# Designing a minibinder against a hemerythrin family protein

The target was a hemerythrin family protein from a Gammaproteobacteria bacterium.

Target sequence: MGDNSDTGDTTLISWDETDNLNVGEMDSQHQRLFALVNNLHQAMASPHGIDAVSRALEELVDFTRIHFATEEALMTRYAYPDYAKHREEHQVLLQDVGQLLQRFHDGDVLISFAIELDLEAWALRHIEVSDKPLATFLNTKGVF

Starting binder sequence: SEEMEEKEKEVIRELKKLMKIVERRLKRSGGKVRRIKSIKELKESNPDLYEPFEKLVDFAADNDIWGEPEVYSLMYKVFRLLVELAARQ

Structure prediction before any mutation:
């Protein structure tokens, strides 16, 4: 039971300073994204009803779009060489999530749980594989 | 309706039973912790627990009670426990 004093409803992507990519706007938005994933966990675990889950999910998806737009603007502004590949990853995820959201609204319960698994896994991979090289590139341009 | 209330109580009861079984097995689990990336991995790790869970979810969906607050949150809690159990295998 050597648990810390954090509450045990727990599945959670934790953000700390070692996860930062050293670009302030990207880092703050990644922190917000992880907070929204945690809010989705709380909504699903609490008996507040599926409207609360739907709102948490919509908020997460909406912010993901904003975050991707921010990265694409940075890539365009500084002429990032891998822009097309990085943008394509954004487009594929948003398309996949849109299809999954439709199935959630159609009453496919396990899809709502699976959306969280997919987003969590995808976010960690995307940050490591795609966002880290972008942040490194931006640092060479004096962006922090 | 009274019929839906009866089905709701039944599925809550069964979800709570399953949750306790998963919790007990989780307490006995040790080993490395790895990330579970898909429903398929979840099914394969503990099919004897996943199959009853899936049937309860199907029952809730078929009877239009999946959106009831306690039913939904219990299904989610059991789901997350199954993910944690699979991660230790």
């Amino acid at each position: 039971m050597g648990d810390n004093s954090d509450t045990g409803d727990t599945t959670l992507i934790s953000w700390d300073e070692t996860d930062n990519l050293n670009v302030g706007e990207m880092d703050s938005q990644h922190q917000r994204l992880f907070a929204l994933v945690n809010n989705l966990h709380q909504a699903m675990a609490s008996p507040h009803g599926i409207d609360a889950v739907s709102r948490a999910l919509e908020e997460l998806v909406d912010f993901t779009r904003i975050h991707f737009a921010t990265e694409e603007a940075l890539m365009t502004r500084y002429a990032y060489p891998d822009y097309a590949k990085h943008r394509e990853e954004h487009q594929v995820l948003l398309q996949d999530v849109g299809q999954l959201l439709q199935r959630f609204h159609d009453g496919d319960v396990l899809i709502s749980f699976a959306i969280e698994l997919d987003l969590e896994a995808w976010a960690l991979r995307h940050i490591e594989v795609s966002d880290k090289p972008l942040a490194t590139f931006l640092n060479t341009k004096g962006v922090f | 309706s009274e019929e839906m209330e009866e089905k709701e109580k039944e599925v809550i009861r069964e979800l709570k039973k399953l949750m306790k079984i998963v919790e007990r097995r989780l307490k006995r689990s040790g080993g490395k912790v790895r990330r579970i990336k898909s429903i398929k991995e979840l099914k394969e790790s503990n099919p004897d627990l996943y199959e009853p869970f899936e049937k309860l979810v199907d029952f809730a969906a078929d009877n239009d009670i999946w959106g009831e607050p306690e039913v939904y949150s219990l299904m989610y809690k059991v789901f997350r426990l199954l993910v944690e159990l699979a991660a230790r295998q």

The structures and binding effects described here, however plausible, were computed rather than measured.

1. The S73A variant was predicted to bind less strongly than the starting design. In helix 4 of the binder, S73 had rested against target A45, whereas alanine only grazed target M44, A45 and S46. Removing the hydroxyl may have loosened a close fit, although serine had shown no hydrogen bond to the target. The starting design remained the best so far.

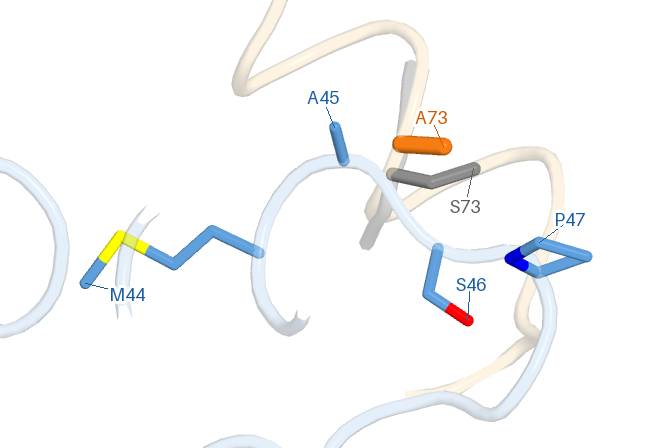
S73A, with the old side chain in gray, the new one in orange and target M44, A45, S46 and P47 in blue. In every panel, a dashed line is a polar contact in that particular model; a bond that most other predictions lack is treated as absent in the text.

2. Next to the best design so far, the E10K variant was expected to bind about equally well. Neither glutamate nor lysine at this helix 1 position kept up any contact with the target, which probably explains why reversing the charge mattered so little. The change was not kept.

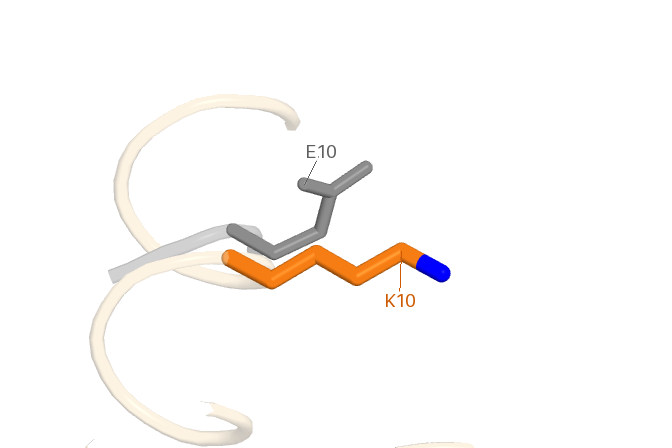
E10K, with no target residue near enough to be drawn.

3. R80S made predicted binding weaker. R80, in binder helix 4, had formed a salt bridge with target E116. The variant could not be placed reliably on the target, but a short, neutral serine cannot supply such a charge pair, and its loss was a plausible cause. Arginine was retained.

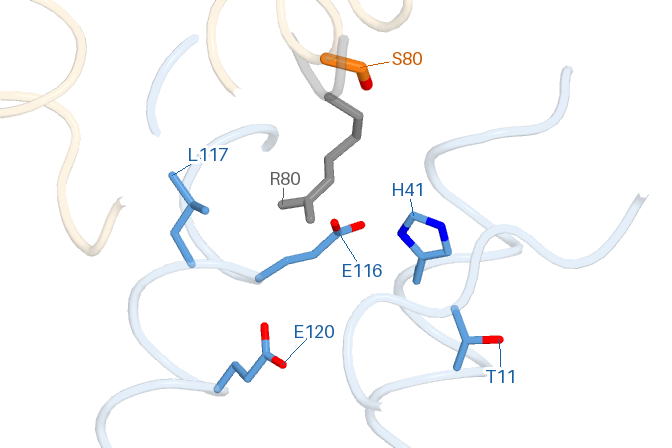
R80S near target H41, E116, L117 and E120.

4. The computed effect of M75Y/K77I was to reduce binding greatly. In binder helix 4, M75 had packed against target V109 and F113, while K77 had only brushed target A45. The new contacts were uncertain. A rigid tyrosine ring may have fitted poorly where flexible methionine lay, but the two changes were not tested separately, and both were dropped.

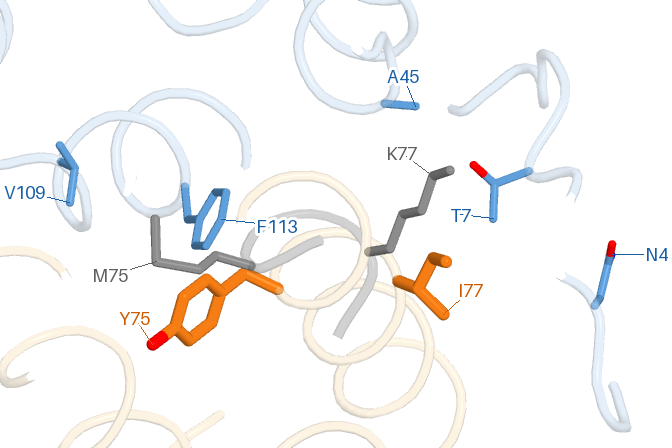
M75Y/K77I with target N4, T7, A45, V109 and F113.

5. The R80H variant was expected to bind less strongly than the best design so far. No dependable arrangement of the complex emerged. Histidine is shorter than arginine and mostly uncharged at neutral pH, so it would struggle to maintain the salt bridge to target E116. Together with R80S, this suggested a need for reach and positive charge, and arginine again stayed.

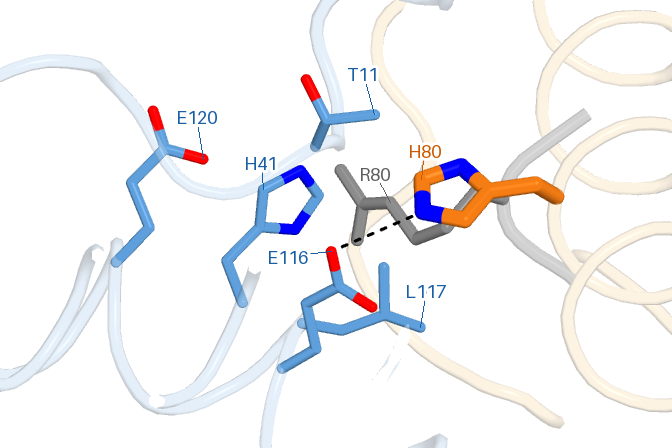
R80H near target H41, E116, L117 and E120.

6. Compared with the best design so far, R35S/M75I was modelled as binding worse. Binder R35 had reached from a loop to form a salt bridge with target E120, and binder M75 had lain against target V109 and F113. The variant's placement was unresolved. Loss of the charge, the branched shape of isoleucine or both could have been responsible, and neither change was kept.

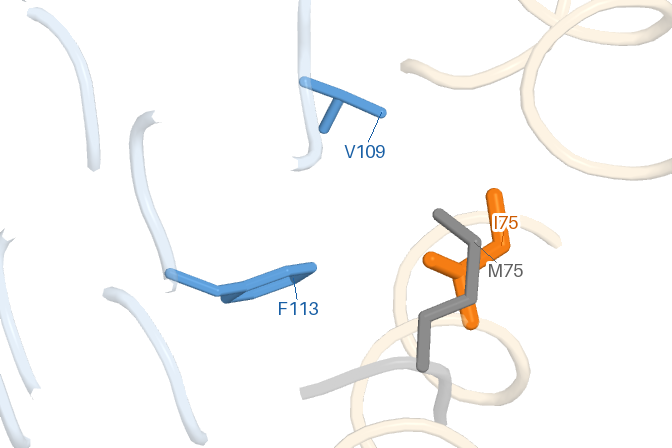
M75I beside target V109 and F113.

7. V57Q/K77F made predicted binding much weaker. V57, in binder helix 3, had packed against target V109 and L110, a nonpolar surface that would offer a glutamine amide little. The variant yielded no trustworthy contacts, however, and like design 4 it also put a hydrophobic residue in place of binder K77, at the edge of target A45. Either change might have done the damage, and both were discarded.

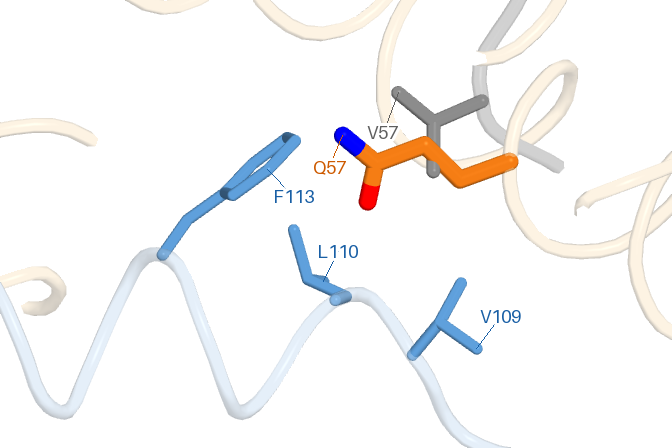
V57Q beside target V109, L110 and F113.

8. What Y72D did to computed binding was reduce it sharply. Y72, in binder helix 4, had nestled among target M44, I50, V53 and F113 and made a hydrogen bond to target S112. Although the variant could not be positioned with confidence, aspartate would remove the ring and bring a charge to a largely hydrophobic patch, where shedding its water would be costly. The change was rejected.

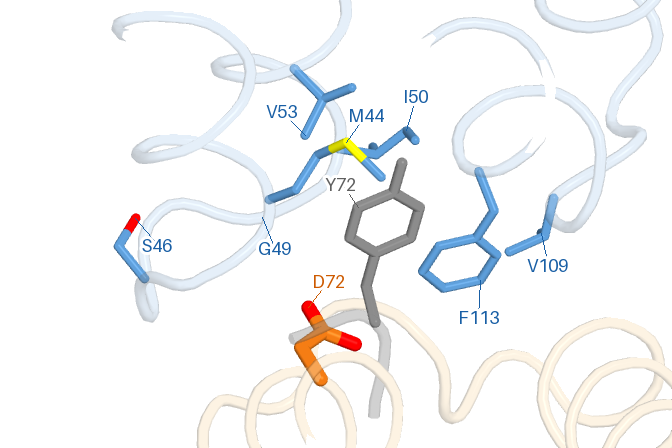
Y72D among target M44, I50, V53, V109 and F113.

9. The P69N variant was predicted to bind more strongly. At the start of binder helix 4, proline had packed against target loop residues P47 and G49. Asparagine still touched target P47 and added hydrogen bonds to the backbone of both residues, which a proline side chain cannot make. Elsewhere, binder R35 gained contact with target L124, and binder K37 with target A121, so the benefit may not have been purely local. This became the best design so far.

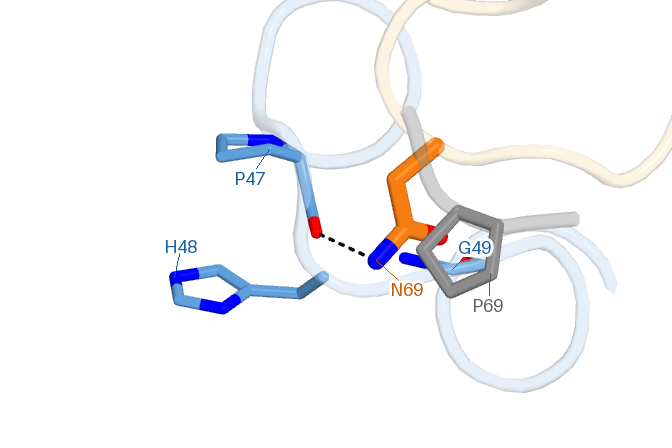
P69N beside target P47, H48 and G49.

10. Next to the best design so far, which now carried N69, the S38W/Y76W variant was expected to bind far worse. Binder loop residue S38 had only skimmed target L117. Binder Y76, in helix 4, had made hydrogen bonds to target H41 and E116 while packing against them and target M44, A45 and F113. The variant had no reliable placement. Tryptophan is bulkier than tyrosine and lacks its hydroxyl, making Y76W the likelier cause, though S38W could not be excluded. Both were dropped.

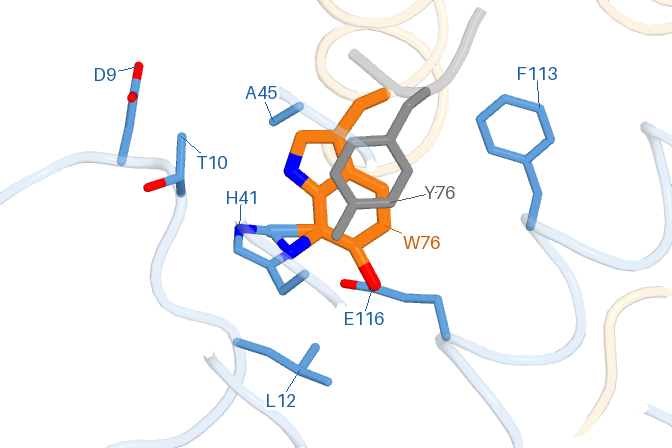
Y76W among target L12, H41, A45, F113 and E116.

11. F79Y made modelled binding weaker. In binder helix 4, F79 had leaned on target F113. Tyrosine kept that contact, reached target L117 and made a hydrogen bond to the backbone of target F113. Meanwhile, binder N69 lost its hydrogen bonds to target P47 and G49 and its packing against the former. The local gain seemed to have come at a greater cost elsewhere, and phenylalanine was retained.

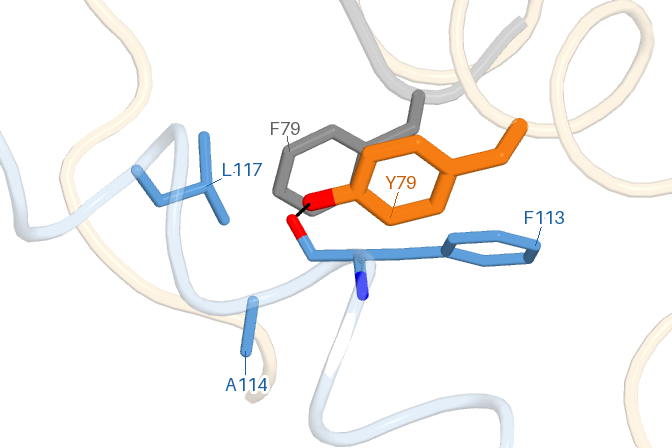
F79Y beside target F113, A114 and L117.

12. The predicted effect of K32R/Y72L was to improve binding. Binder loop position 32 had no lasting target contact as either lysine or arginine. At position 72, leucine gave up tyrosine's contacts with target M44 and L110 and its hydrogen bond to target S112, kept target I50, V53 and F113, and added target G49 and V109. The binder shifted: its W66 formed a backbone hydrogen bond with target I50, its E68 met target H48 and its S73 met target A45. In exchange, binder R35 left target L124, and the binder's N69 side chain lost its hold on target P47. A smaller hydrophobic residue may have allowed better seating, although Y72L was never tested alone. Both changes were carried forward.

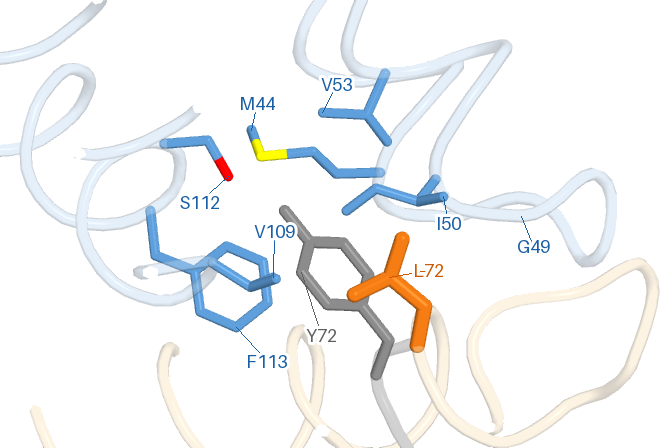
Y72L among target M44, G49, I50, V53, V109, S112 and F113.

13. The E68R/Y76D variant was predicted to bind far less strongly than the best design so far. Binder loop residue E68 had touched target H48, and binder Y76 had still made its hydrogen bonds to target H41 and E116. The new contacts could not be established. Aspartate would forfeit the ring's packing and might repel target E116. As in design 10, a second change clouded the interpretation, but both results pointed toward a need for tyrosine. Neither change was kept.

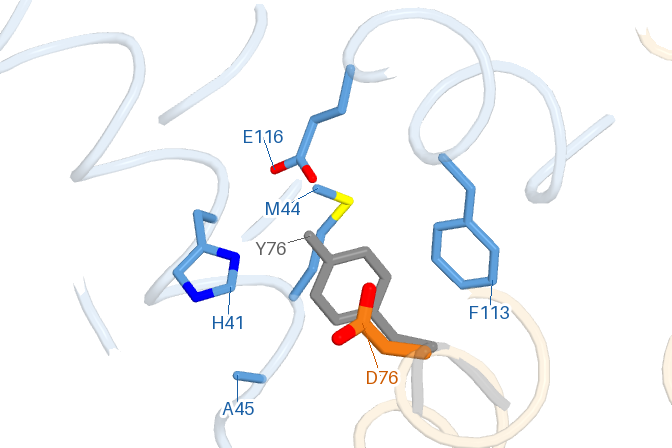
Y76D, with the variant laid onto the earlier design's pose, near target H41, M44, A45, F113 and E116.

14. Set against the best design so far, I36Q was computed to bind worse. Binder loop residue I36 had made only glancing contact with target L117, and glutamine packed against it more fully. The contacts therefore did not explain the decline. Isoleucine stayed.

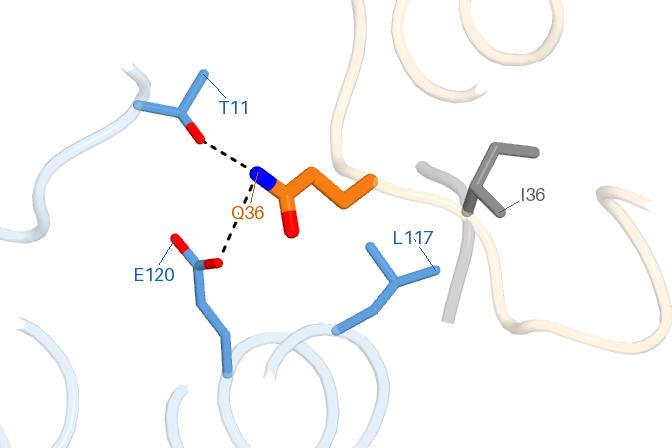
I36Q, with the old binder laid onto the new pose, near target T11, L117 and E120.

15. N69P made predicted binding stronger. By this stage, binder N69 met target P47 only through a hydrogen bond between their backbones. Restoring proline recovered packing against target P47 and G49, while binder E54, V57 and W66 gained contacts with target L110, V109 and F104, respectively. Binder W66 lost its backbone bond to target I50, and binder E68 and L72 parted from target H48 and V53, respectively. Asparagine's advantage in design 9 had apparently depended on how the binder sat before K32R/Y72L. Proline was carried forward.

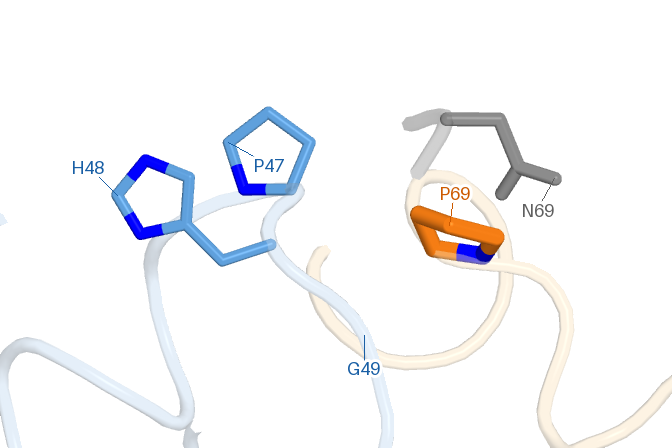
N69P beside target P47, H48 and G49.

16. What I36V/W66R did to modelled binding was reduce it greatly. Binder position 36 only grazed target L117 with either side chain. Binder loop residue W66 had spread across target I50, F104, G107 and V109. Arginine kept the packing only at target V109, adding a hydrogen bond to the backbone of target G107 and a salt bridge with target D108. Binder E54 and V57 also lost contacts, binder L72 traded target F104 for V109 and F113, and binder S73 reached target P47. The polar bonds probably could not repay the loss of a broad aromatic surface, though I36V may have contributed. Both changes were discarded.

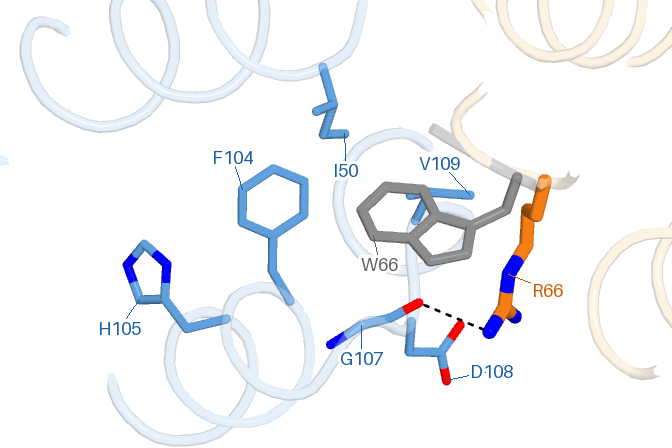
W66R among target I50, F104, G107, D108 and V109.

17. Next to the best design so far, I36R/L49E was expected to bind about equally well. Where isoleucine had scarcely reached target L117, arginine packed against it and formed a salt bridge with target E120. Position 49, in binder helix 3, had no persistent target contact before or after. The new bridge may have been worth little, or L49E may have offset it. Neither change was adopted.

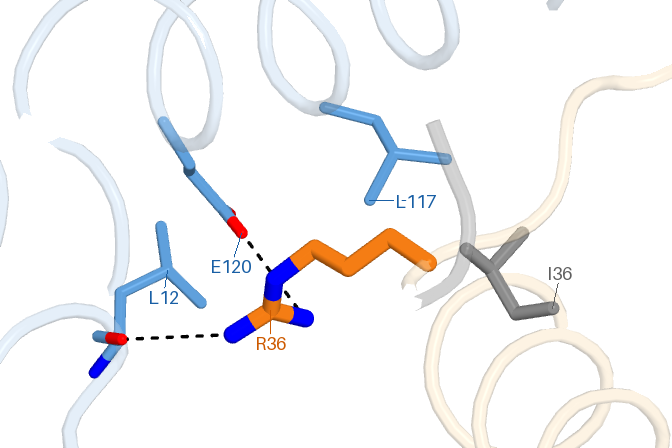
I36R near target L12, L117 and E120.

The best design overall was design 15, which differed from the start only by K32R/Y72L, position 69 having returned to proline. It was predicted to bind far better than the starting design, and its interface was modelled with confidence.

Final binder sequence: SEEMEEKEKEVIRELKKLMKIVERRLKRSGGRVRRIKSIKELKESNPDLYEPFEKLVDFAADNDIWGEPEVLSLMYKVFRLLVELAARQ

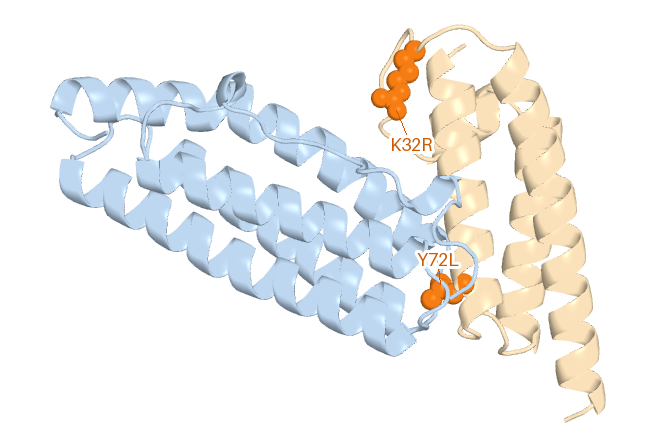
The final complex, with the target in pale blue, the binder in pale orange and the side chains changed by K32R/Y72L as orange spheres.

For this target, the predictions favored a binder that covered its nonpolar surface with well-fitted hydrophobic side chains. Binder I39, F53 and V57 gathered around target L110, binder M75 and F79 met target F113, and binder V83 met target L117. Against target I50 and F104, the preferred combination was a broad aromatic residue at binder position 66 and a leucine at 72. With that leucine and R32 in place, proline at binder position 69 suited the target loop at P47 and G49.

The favored polar residues were a tyrosine at binder position 76, packing against and hydrogen bonding to target H41 and E116, a serine at 73 beside target A45, and a long, positive arginine at 80, which paired with target E116 at the start and target E120 at the end. The predictions argued against aspartate at binder position 72, shorter neutral residues at 80, alanine at 73, tyrosine at 79 and glutamine at 36. Less certainly, because the changes came in pairs, they also discouraged replacing binder V57, W66, M75 or Y76, or making K77 hydrophobic. An added hydrogen bond or salt bridge did not reliably improve predicted binding, particularly when existing packing was lost.